A three-helix minibinder against a ComEC/Rec2 family competence protein

The starting design is a 66-residue minibinder that lays its second helix along a largely hydrophobic surface of a bacterial ComEC/Rec2 family competence protein, with its first and third helices making flanking contacts.

Target sequence: MSRTFAVEMLPAREGDCLLVSWGDVDHPHRLLIDAGRAGTRRAIRDRFAAASPDERRLELLIVTHVDRDHIEGVLPLLSDPDPPITFRDVWFNGYHHLHDGRIETFGPVQGERLTRLLERPDTSWNGAFGGRSVEVTHAPEPVTLAGGLTLRVLAPDRDDLERLIPVWERECRRARLTPGGEESTAVDIEAPLGYESFGPIDVPGLAAVPYIPDPSEANGSSIVVLAEYEGRRVLLAADAHAETLVRALAPLAAESGSRRVMLDAVKVPHHGSRHNLSRELVALLESPRLLISTNGAHHQHPHDVALARILADGGQPHLVFNYRTAQTLVWDDDTLRAQWLYTTSYPPAGQDGTNAVDLCADPDDRRPDTTV

Starting design: RRRRRRRRMERRFEELYEELEEFAEEDLGFEGVSRLFIELIVSLYLYSGEFDDIEEFKRYLRELFS

Modelled complex:
Amino acid sequence: MSRTFAVEMLPAREGDCLLVSWGDVDHPHRLLIDAGRAGTRRAIRDRFAAASPDERRLELLIVTHVDRDHIEGVLPLLSDPDPPITFRDVWFNGYHHLHDGRIETFGPVQGERLTRLLERPDTSWNGAFGGRSVEVTHAPEPVTLAGGLTLRVLAPDRDDLERLIPVWERECRRARLTPGGEESTAVDIEAPLGYESFGPIDVPGLAAVPYIPDPSEANGSSIVVLAEYEGRRVLLAADAHAETLVRALAPLAAESGSRRVMLDAVKVPHHGSRHNLSRELVALLESPRLLISTNGAHHQHPHDVALARILADGGQPHLVFNYRTAQTLVWDDDTLRAQWLYTTSYPPAGQDGTNAVDLCADPDDRRPDTTV
Amino acid sequence: RRRRRRRRMERRFEELYEELEEFAEEDLGFEGVSRLFIELIVSLYLYSGEFDDIEEFKRYLRELFS
């Protein structure tokens, strides 16, 4: 039987919607990570339009964190009376999970409360963890899914989740005050001074730009998994902080006696934000394939600084983009590819939103290899 | 002190949860909403930082589910 282990980036605008498939190429098991924006559900419906009922029953949905561009599409998908896909389990850390073990529960929240479900009755919430939070301490061993994929939870840890508690308090207080101009000045992460648009790419100069970490507590609570199937490993980093990823990955490198975690693909953290890809993180990763899912809306991701850090580190990556934008097309340059020894993949013109890798692609295929 | 602030925040979460549960059932017409669904909605309202007040958020939900 031919095997597959694929990661498909579906149209999610500035967010994520990742479809992971493994097993028999004709009858794979699947999971979904995030569901992008409201329009993403149409792309999901189209993707599964010819699928049998069994094929539309996915093993897992992971909702990585609370940002709108990851979670918005989940809501119509779960509320649809005729959903294109359904899930055996959903991983998501809700409000009560932030307070795990240290908060008096709401009466109907934990007890024997019977609540009619909007999703299918056979869908669990954090079922792999007995309904507890998805966090490192509740997942000491990798979780095995049907078909033999394993997921190691690398983040969040308890501290990451607890950092959201004050955010909830602040946002509740802000919502009752007249938001906007009366509140104290928020700390701005200023957009780059326009030097990230186009023009000559100076990889060493961009890689030397000082690192400023991502301040978002929501991003810091991202569910990060290391997926493994048939000896192939994929890091699915969501929007995690570089510091969180370093903390999680350094012990794995040390266990193997290596300076780097050896991977077959990485979905880069936070769509290639310069605030989520430090030199320290890049130095811990060894992967031939980097997946970058974004149309650049709102944040102009990926940042040239982030990709420059990756290239300056000396790997020979294959950069896989699902959109053709000003931010992604600067890397479609024969001189830069020859100088920095990287390759690129883009969707065909006019077909933005989707791209994929298959880590179990036919190893005996004698065609020229278009991946590096 | 810290315990009293925590109990006030817990009560506020319960109030938001119940308000959005009622909204989903009465205004959006959903039958038997799940805790997961409502916690996703509450999380989107509170943690995204994109909604100024609950009436703005309810208008957004009407658009999203229309």

The binder's Leu36, Phe37, Leu40 and Ile41 cover a patch that includes target Leu75, Phe92 and Trp125, while its Tyr47 lies among target Leu98, Leu164, Val167 and Trp168. All structures and changes in binding described here are computed, and none has been confirmed by measurement. Each mutant is built from and compared with the working design, the best so far, and every mutation is in the binder.

The first mutant has lysine in place of Arg12, which rests on target Trp168, and glycine in place of Glu50, which forms a salt bridge with target Arg68. Its predicted affinity is similar to that of the starting design, which is retained. Lysine still reaches Trp168, while glycine gives up the bridge, suggesting that this ion pair is dispensable.

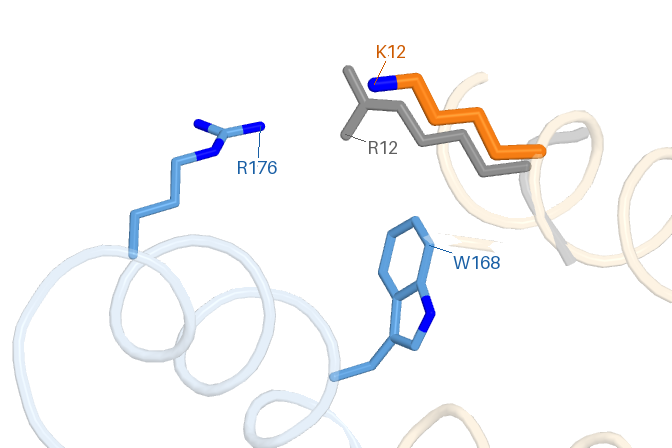
Lysine in place of Arg12 near target Trp168 and Arg176, with the old side chain gray, the new one orange and target residues blue. Throughout, dashed lines are the polar contacts of just the one model drawn; the text goes by what most predictions agree on, which may be fewer bonds.

Next come methionine in place of Phe13, histidine in place of Glu39 and phenylalanine in place of Ile41. Phe13 touches target Tyr95, Phe106 and Trp168; Glu39 hydrogen-bonds to target His96 and the Tyr95 backbone; Ile41 meets target Leu75. Predicted binding is greatly reduced. Positions 13 and 41 keep their partners, but His39 makes neither hydrogen bond, a plausible cause that the accompanying mutations leave unproven.

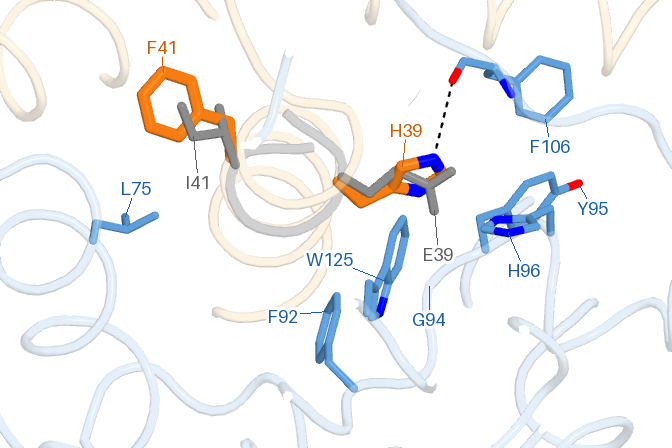
Histidine in place of Glu39 and phenylalanine in place of Ile41, with target Leu75, Tyr95, His96 and Trp125.

Consider tyrosine in place of Phe13, leucine in place of Val33 and arginine in place of Asp52. Phe13 sits among the target's aromatic rings, while the two loop residues only graze the target. Predicted affinity is raised, and this becomes the working design. Tyr13 keeps the aromatic contacts, Leu33 finds no steady partner, and Arg52 makes a backbone hydrogen bond with target Arg174. That bond may help, though no mutation is tested alone.

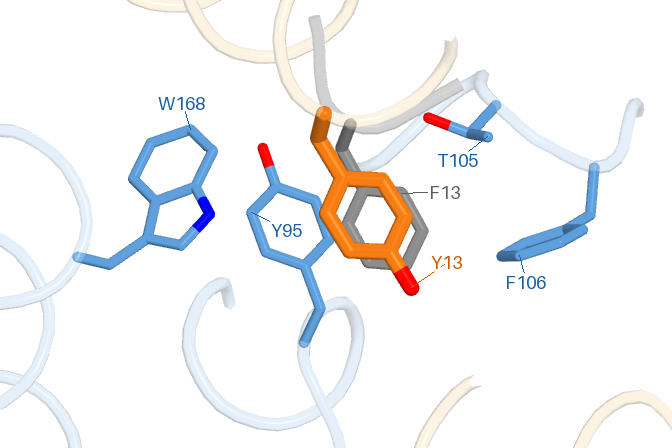
Tyrosine in place of Phe13, beside target Tyr95, Phe106 and Trp168.

Another mutant carries leucine in place of Phe37, which lies on target Leu75 and Ser79; isoleucine in place of Leu44, on target Arg68 and Ile71; and glutamate in place of Arg52, bonded to target Arg174. The complex is predicted to form less readily. Leu37 and Ile44 keep those neighbors, Glu52 shifts to target Gly180, and binder Ser34 loses its hydrogen bond to target Glu119. Leucine may cover the patch less fully than a ring.

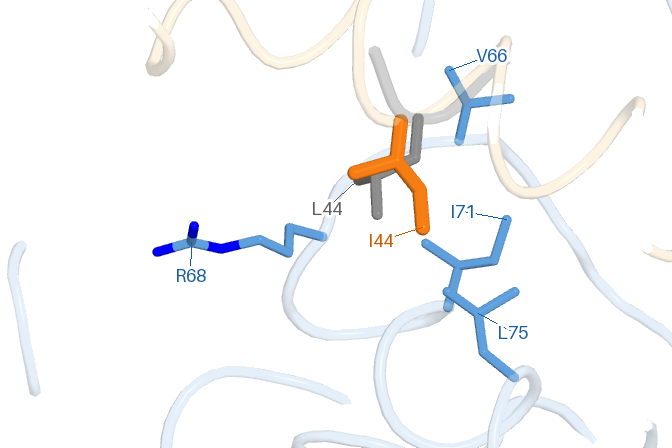
Isoleucine in place of Leu44, near target Arg68, Ile71 and Leu75.

Lysine in place of Glu14 is then combined with phenylalanine in place of both Leu36 and Tyr60. Glu14 skims target Thr105, Leu36 nestles among target Val90, Phe92 and Trp125, and Tyr60 hydrogen-bonds to target Glu72. The mutant is computed to bind worse. Lys14 reaches target Phe106 and Phe36 adds target Leu78, but position 36 loses a backbone hydrogen bond with target Glu119, and Phe60 has no hydroxyl for Glu72. The polar losses may outweigh the added packing.

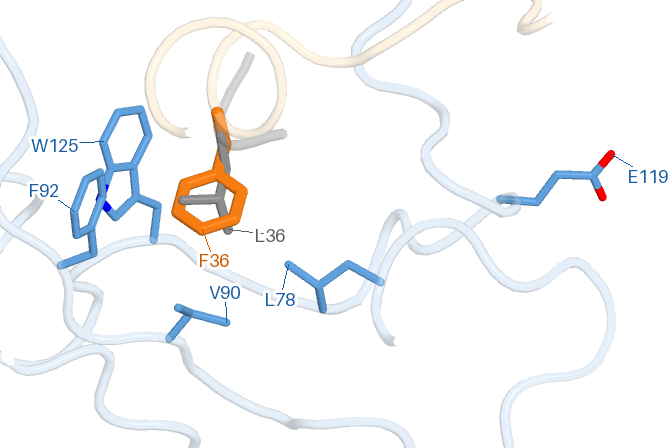
Phenylalanine in place of Leu36, among target Leu78, Val90, Phe92 and Trp125.

The following mutant has glutamine in place of Arg12, tyrosine in place of Glu15 and isoleucine in place of Leu40. Of these, only Leu40 is now firmly engaged, against target Ile71, Leu75 and Phe92. Predicted affinity is lower than the working design's. Gln12 holds no contact, Tyr15 gains target Arg176, and Ile40 keeps the same partners. The contacts do not explain the decline, although β-branched isoleucine generally suits a helix less well than leucine.

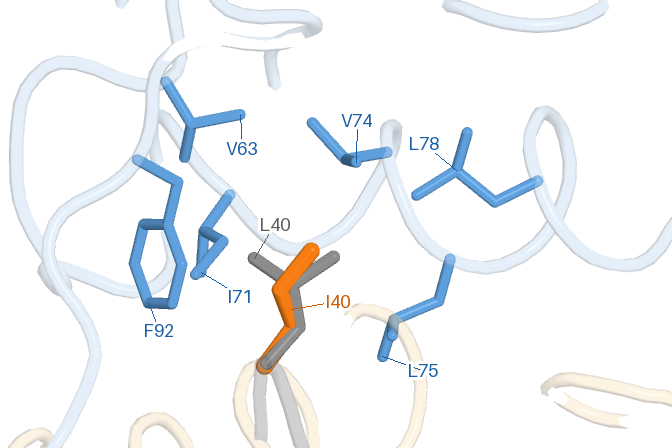
Isoleucine in place of Leu40, facing target Ile71, Leu75 and Phe92.

Methionine in place of Arg7 and valine in place of Leu16, both essentially free of the target, accompany histidine in place of Arg35, which leans on target Phe106 and Trp125. Modelled binding is reduced. His35 keeps both partners and adds target Leu114, but binder Arg5, Ser34 and Phe51 lose polar links to the target. Such scattered losses may reflect a small shift in how the binder sits.

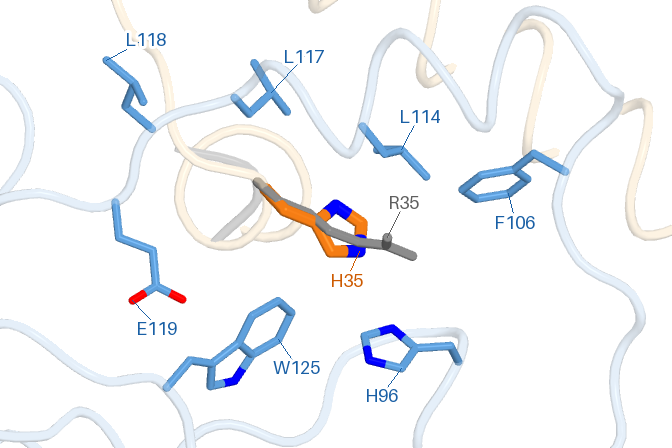
Histidine in place of Arg35, near target Phe106, Leu114 and Trp125.

Now take histidine in place of both Tyr45 and Asp53, neither of which steadily touches the target. Predicted affinity is lowered. His45 stays clear, His53 brushes target residues Leu177 to Pro179, and binder Ser34 again loses its bond to target Glu119. These contacts offer little explanation; the effect may lie within the binder's fold.

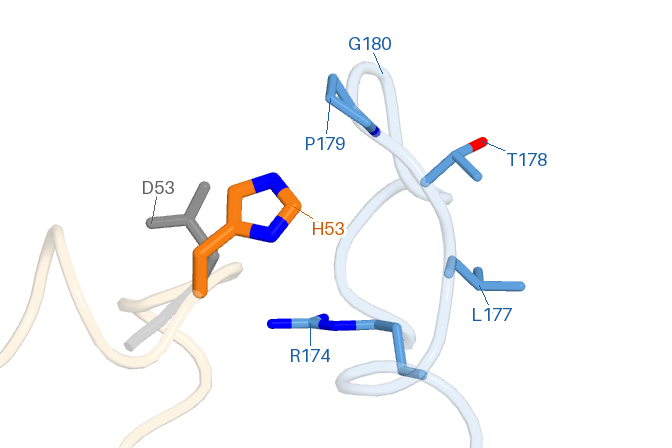
Histidine in place of Asp53, beside target Leu177, Thr178 and Pro179.

A further mutant has valine in place of Leu36, threonine in place of Ser43 and phenylalanine in place of Leu46. Leu36 fills its hydrophobic niche, Ser43 grazes target Val66 and Phe92, and Leu46 lies on target Trp168. The complex is expected to form far less readily. Thr43 and Phe46 gain some packing, but Val36 retains only target Trp125, losing Val90, Phe92 and Glu119. Valine is probably too short for this site.

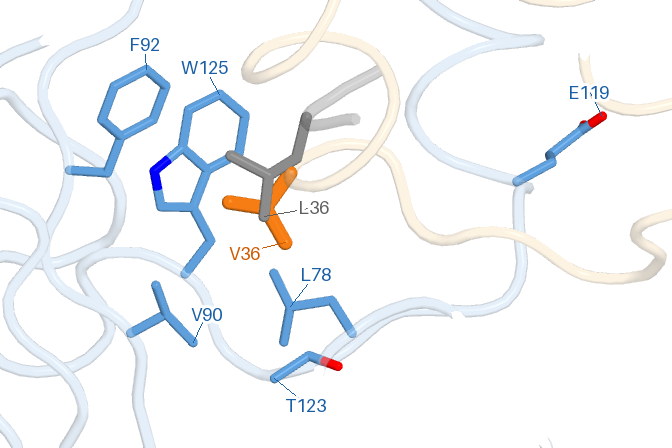
Valine in place of Leu36, with target Val90, Phe92, Glu119 and Trp125.

Isoleucine in place of Leu40 returns, now with alanine in place of both Leu16 and Ile41. Leu16 has no steady target partner, whereas Leu40 and Ile41 both press on target Leu75. Computed binding is far worse. Ile40 keeps its contacts, but Ala41 scarcely reaches Leu75. Trimming two large hydrophobic side chains may weaken both the interface and the binder's own core.

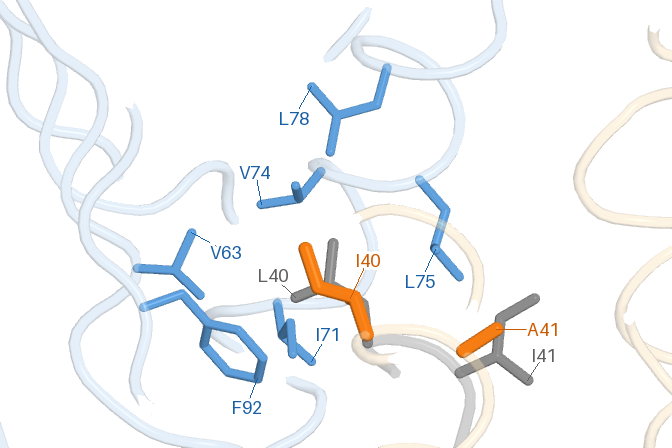
Isoleucine in place of Leu40 and alanine in place of Ile41, near target Ile71, Leu75 and Phe92.

The next mutant has arginine in place of both Tyr17 and Glu18, and glutamine in place of Leu44. Tyr17 touches target Phe106, Glu18 is free, and Leu44 meets target Arg68 and Ile71. Predicted affinity is higher, and all three mutations are carried forward. The arginines make little or no contact, Gln44 keeps Ile71, and binder Ser43 and Ser48 settle against target Phe92 and Val66, respectively. Glutamine may suit a boundary between charged and nonpolar surface, but its share is unknown. Notably, binder Glu39 loses its bond to target His96, so that bond appears inessential.

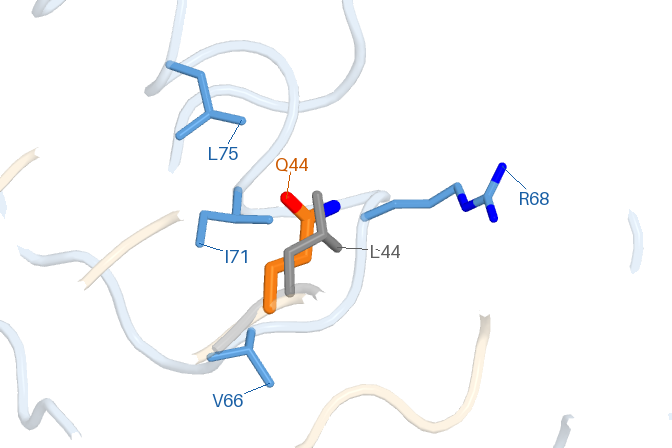
Glutamine in place of Leu44, near target Val66, Arg68 and Ile71.

Lysine in place of Glu25, glutamine in place of Tyr60 and phenylalanine in place of Leu61 follow. Glu25 pairs with target Arg113 and Arg116, Tyr60 bonds to target Glu72, and Leu61 skims target Leu75. Predicted binding is sharply reduced. No reliable bound arrangement emerges, so new contacts cannot be read. Charge reversal, loss of the tyrosine and crowding at position 61 are all possible causes.

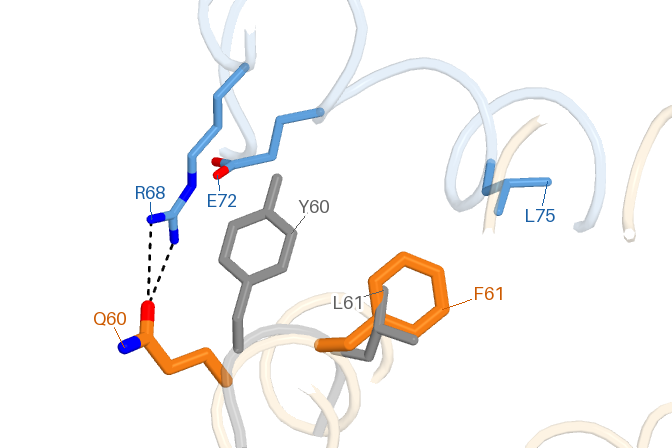
Glutamine in place of Tyr60 and phenylalanine in place of Leu61, with target Arg68, Glu72 and Leu75.

Consider arginine in place of Glu14, now without a steady target contact, and methionine in place of Leu46, on target Trp168. Modelled affinity is raised, and the pair joins the working design. Arg14 stays free, while Met46 spans target Tyr95 and Trp168, and binder Tyr45 also reaches Trp168 as Met9 and Arg12 leave it. Flexible methionine plausibly fits these rings well, although the charge change could contribute.

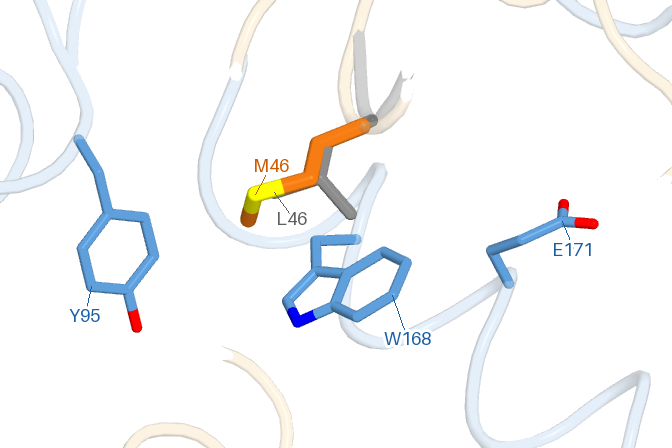
Methionine in place of Leu46, beside target Tyr95 and Trp168.

Arginine in place of Glu25, which bridges to target Arg116, is paired with phenylalanine in place of Tyr47, which occupies the pocket by target Trp168. The complex is predicted to form about as readily, and the working design stands. Arg25 loses the bridge, while Phe47 keeps the pocket contacts and adds target Tyr95. Neither bridge nor hydroxyl seems essential, so charge reversal alone is unlikely to explain the Lys25 mutant.

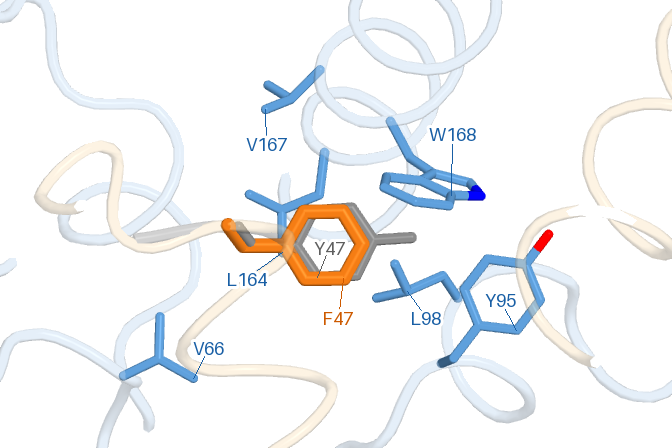
Phenylalanine in place of Tyr47, among target Tyr95, Leu98, Leu164, Val167 and Trp168.

Another pairing puts tryptophan in place of Phe37, on target Leu75 and Ser79, and alanine in place of the unengaged Gly49. Computed binding is roughly equivalent, and neither mutation is kept. Trp37 hydrogen-bonds to the Leu75 backbone and touches target Leu78 and Ser79, while Ala49 makes only glancing contacts. Position 37 apparently has room for a larger ring without profiting from it.

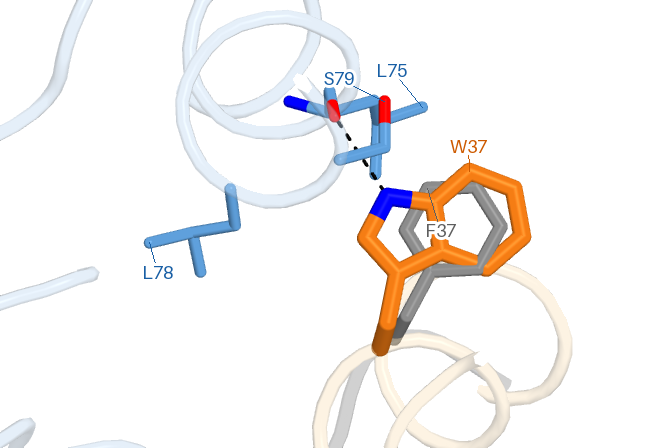
Tryptophan in place of Phe37, against target Leu75, Leu78 and Ser79.

Histidine in place of Arg8, which has no steady target partner, comes with aspartate in place of the pocket residue Tyr47. Predicted affinity is far lower, and the binder finds no dependable placement. Since phenylalanine is tolerated at position 47, the likely cause is exchanging a ring for a short, charged side chain in nonpolar surroundings.

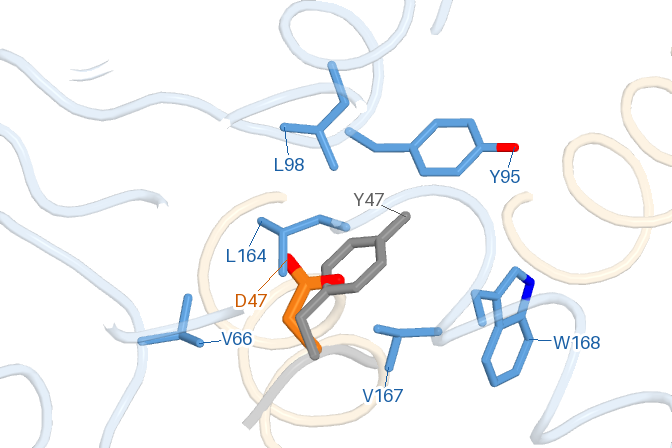
Aspartate in place of Tyr47, laid onto the working design's pose among target Leu98, Leu164, Val167 and Trp168.

Leucine in place of Glu22, asparagine in place of Ser34 and valine in place of Ser48 are tried together. Glu22 is free, Ser34 grazes target residues Arg116 to Glu119, and Ser48 touches target Val66. Modelled binding is greatly reduced. The mutated positions change their contacts little, but binder Leu16 and Tyr45 leave target Trp168 and binder Glu25 loses its bridge. Altered loop geometry is possible, though the contacts do not account for so large a drop.

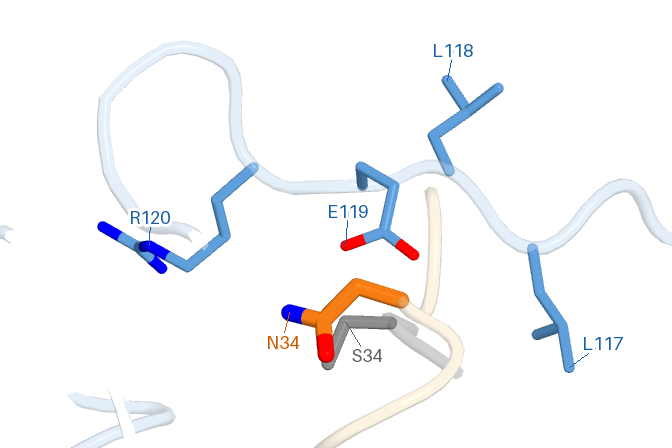
Asparagine in place of Ser34, beside target Leu117, Leu118 and Glu119.

The best design overall is therefore the one that introduces Arg14 and Met46, and it also carries Tyr13, Arg17, Arg18, Leu33, Gln44 and Arg52. It is predicted to bind far better than the start, with a confidently modelled interface.

Final design: RRRRRRRRMERRYRELRRELEEFAEEDLGFEGLSRLFIELIVSQYMYSGEFRDIEEFKRYLRELFS

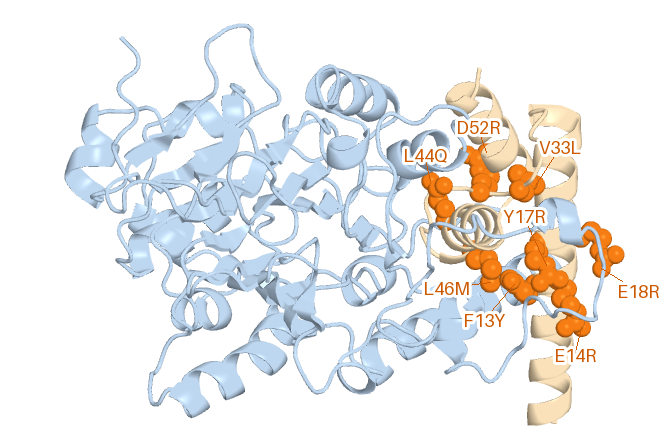
The whole final complex, with the target pale blue, the binder pale orange and side chains that differ from the start as orange spheres.

The predictions favor a binder that covers two hydrophobic regions. Around target Leu75, Phe92 and Trp125, they favor leucine at binder positions 36 and 40, a ring at 37 and isoleucine at 41, with glutamine acceptable at 44. Around target Tyr95 and Trp168, they favor aromatic side chains at 13 and 47 and methionine at 46. Binder Glu39 and Tyr60, bonded to the target's Tyr95 backbone and Glu72 respectively, appear worth keeping, whereas the salt bridges from positions 25 and 50 seem optional. Because mutations come in groups, these assignments remain inferences. The things to avoid are short side chains at 36 and 41, isoleucine at 40 and, especially, a negative charge at 47.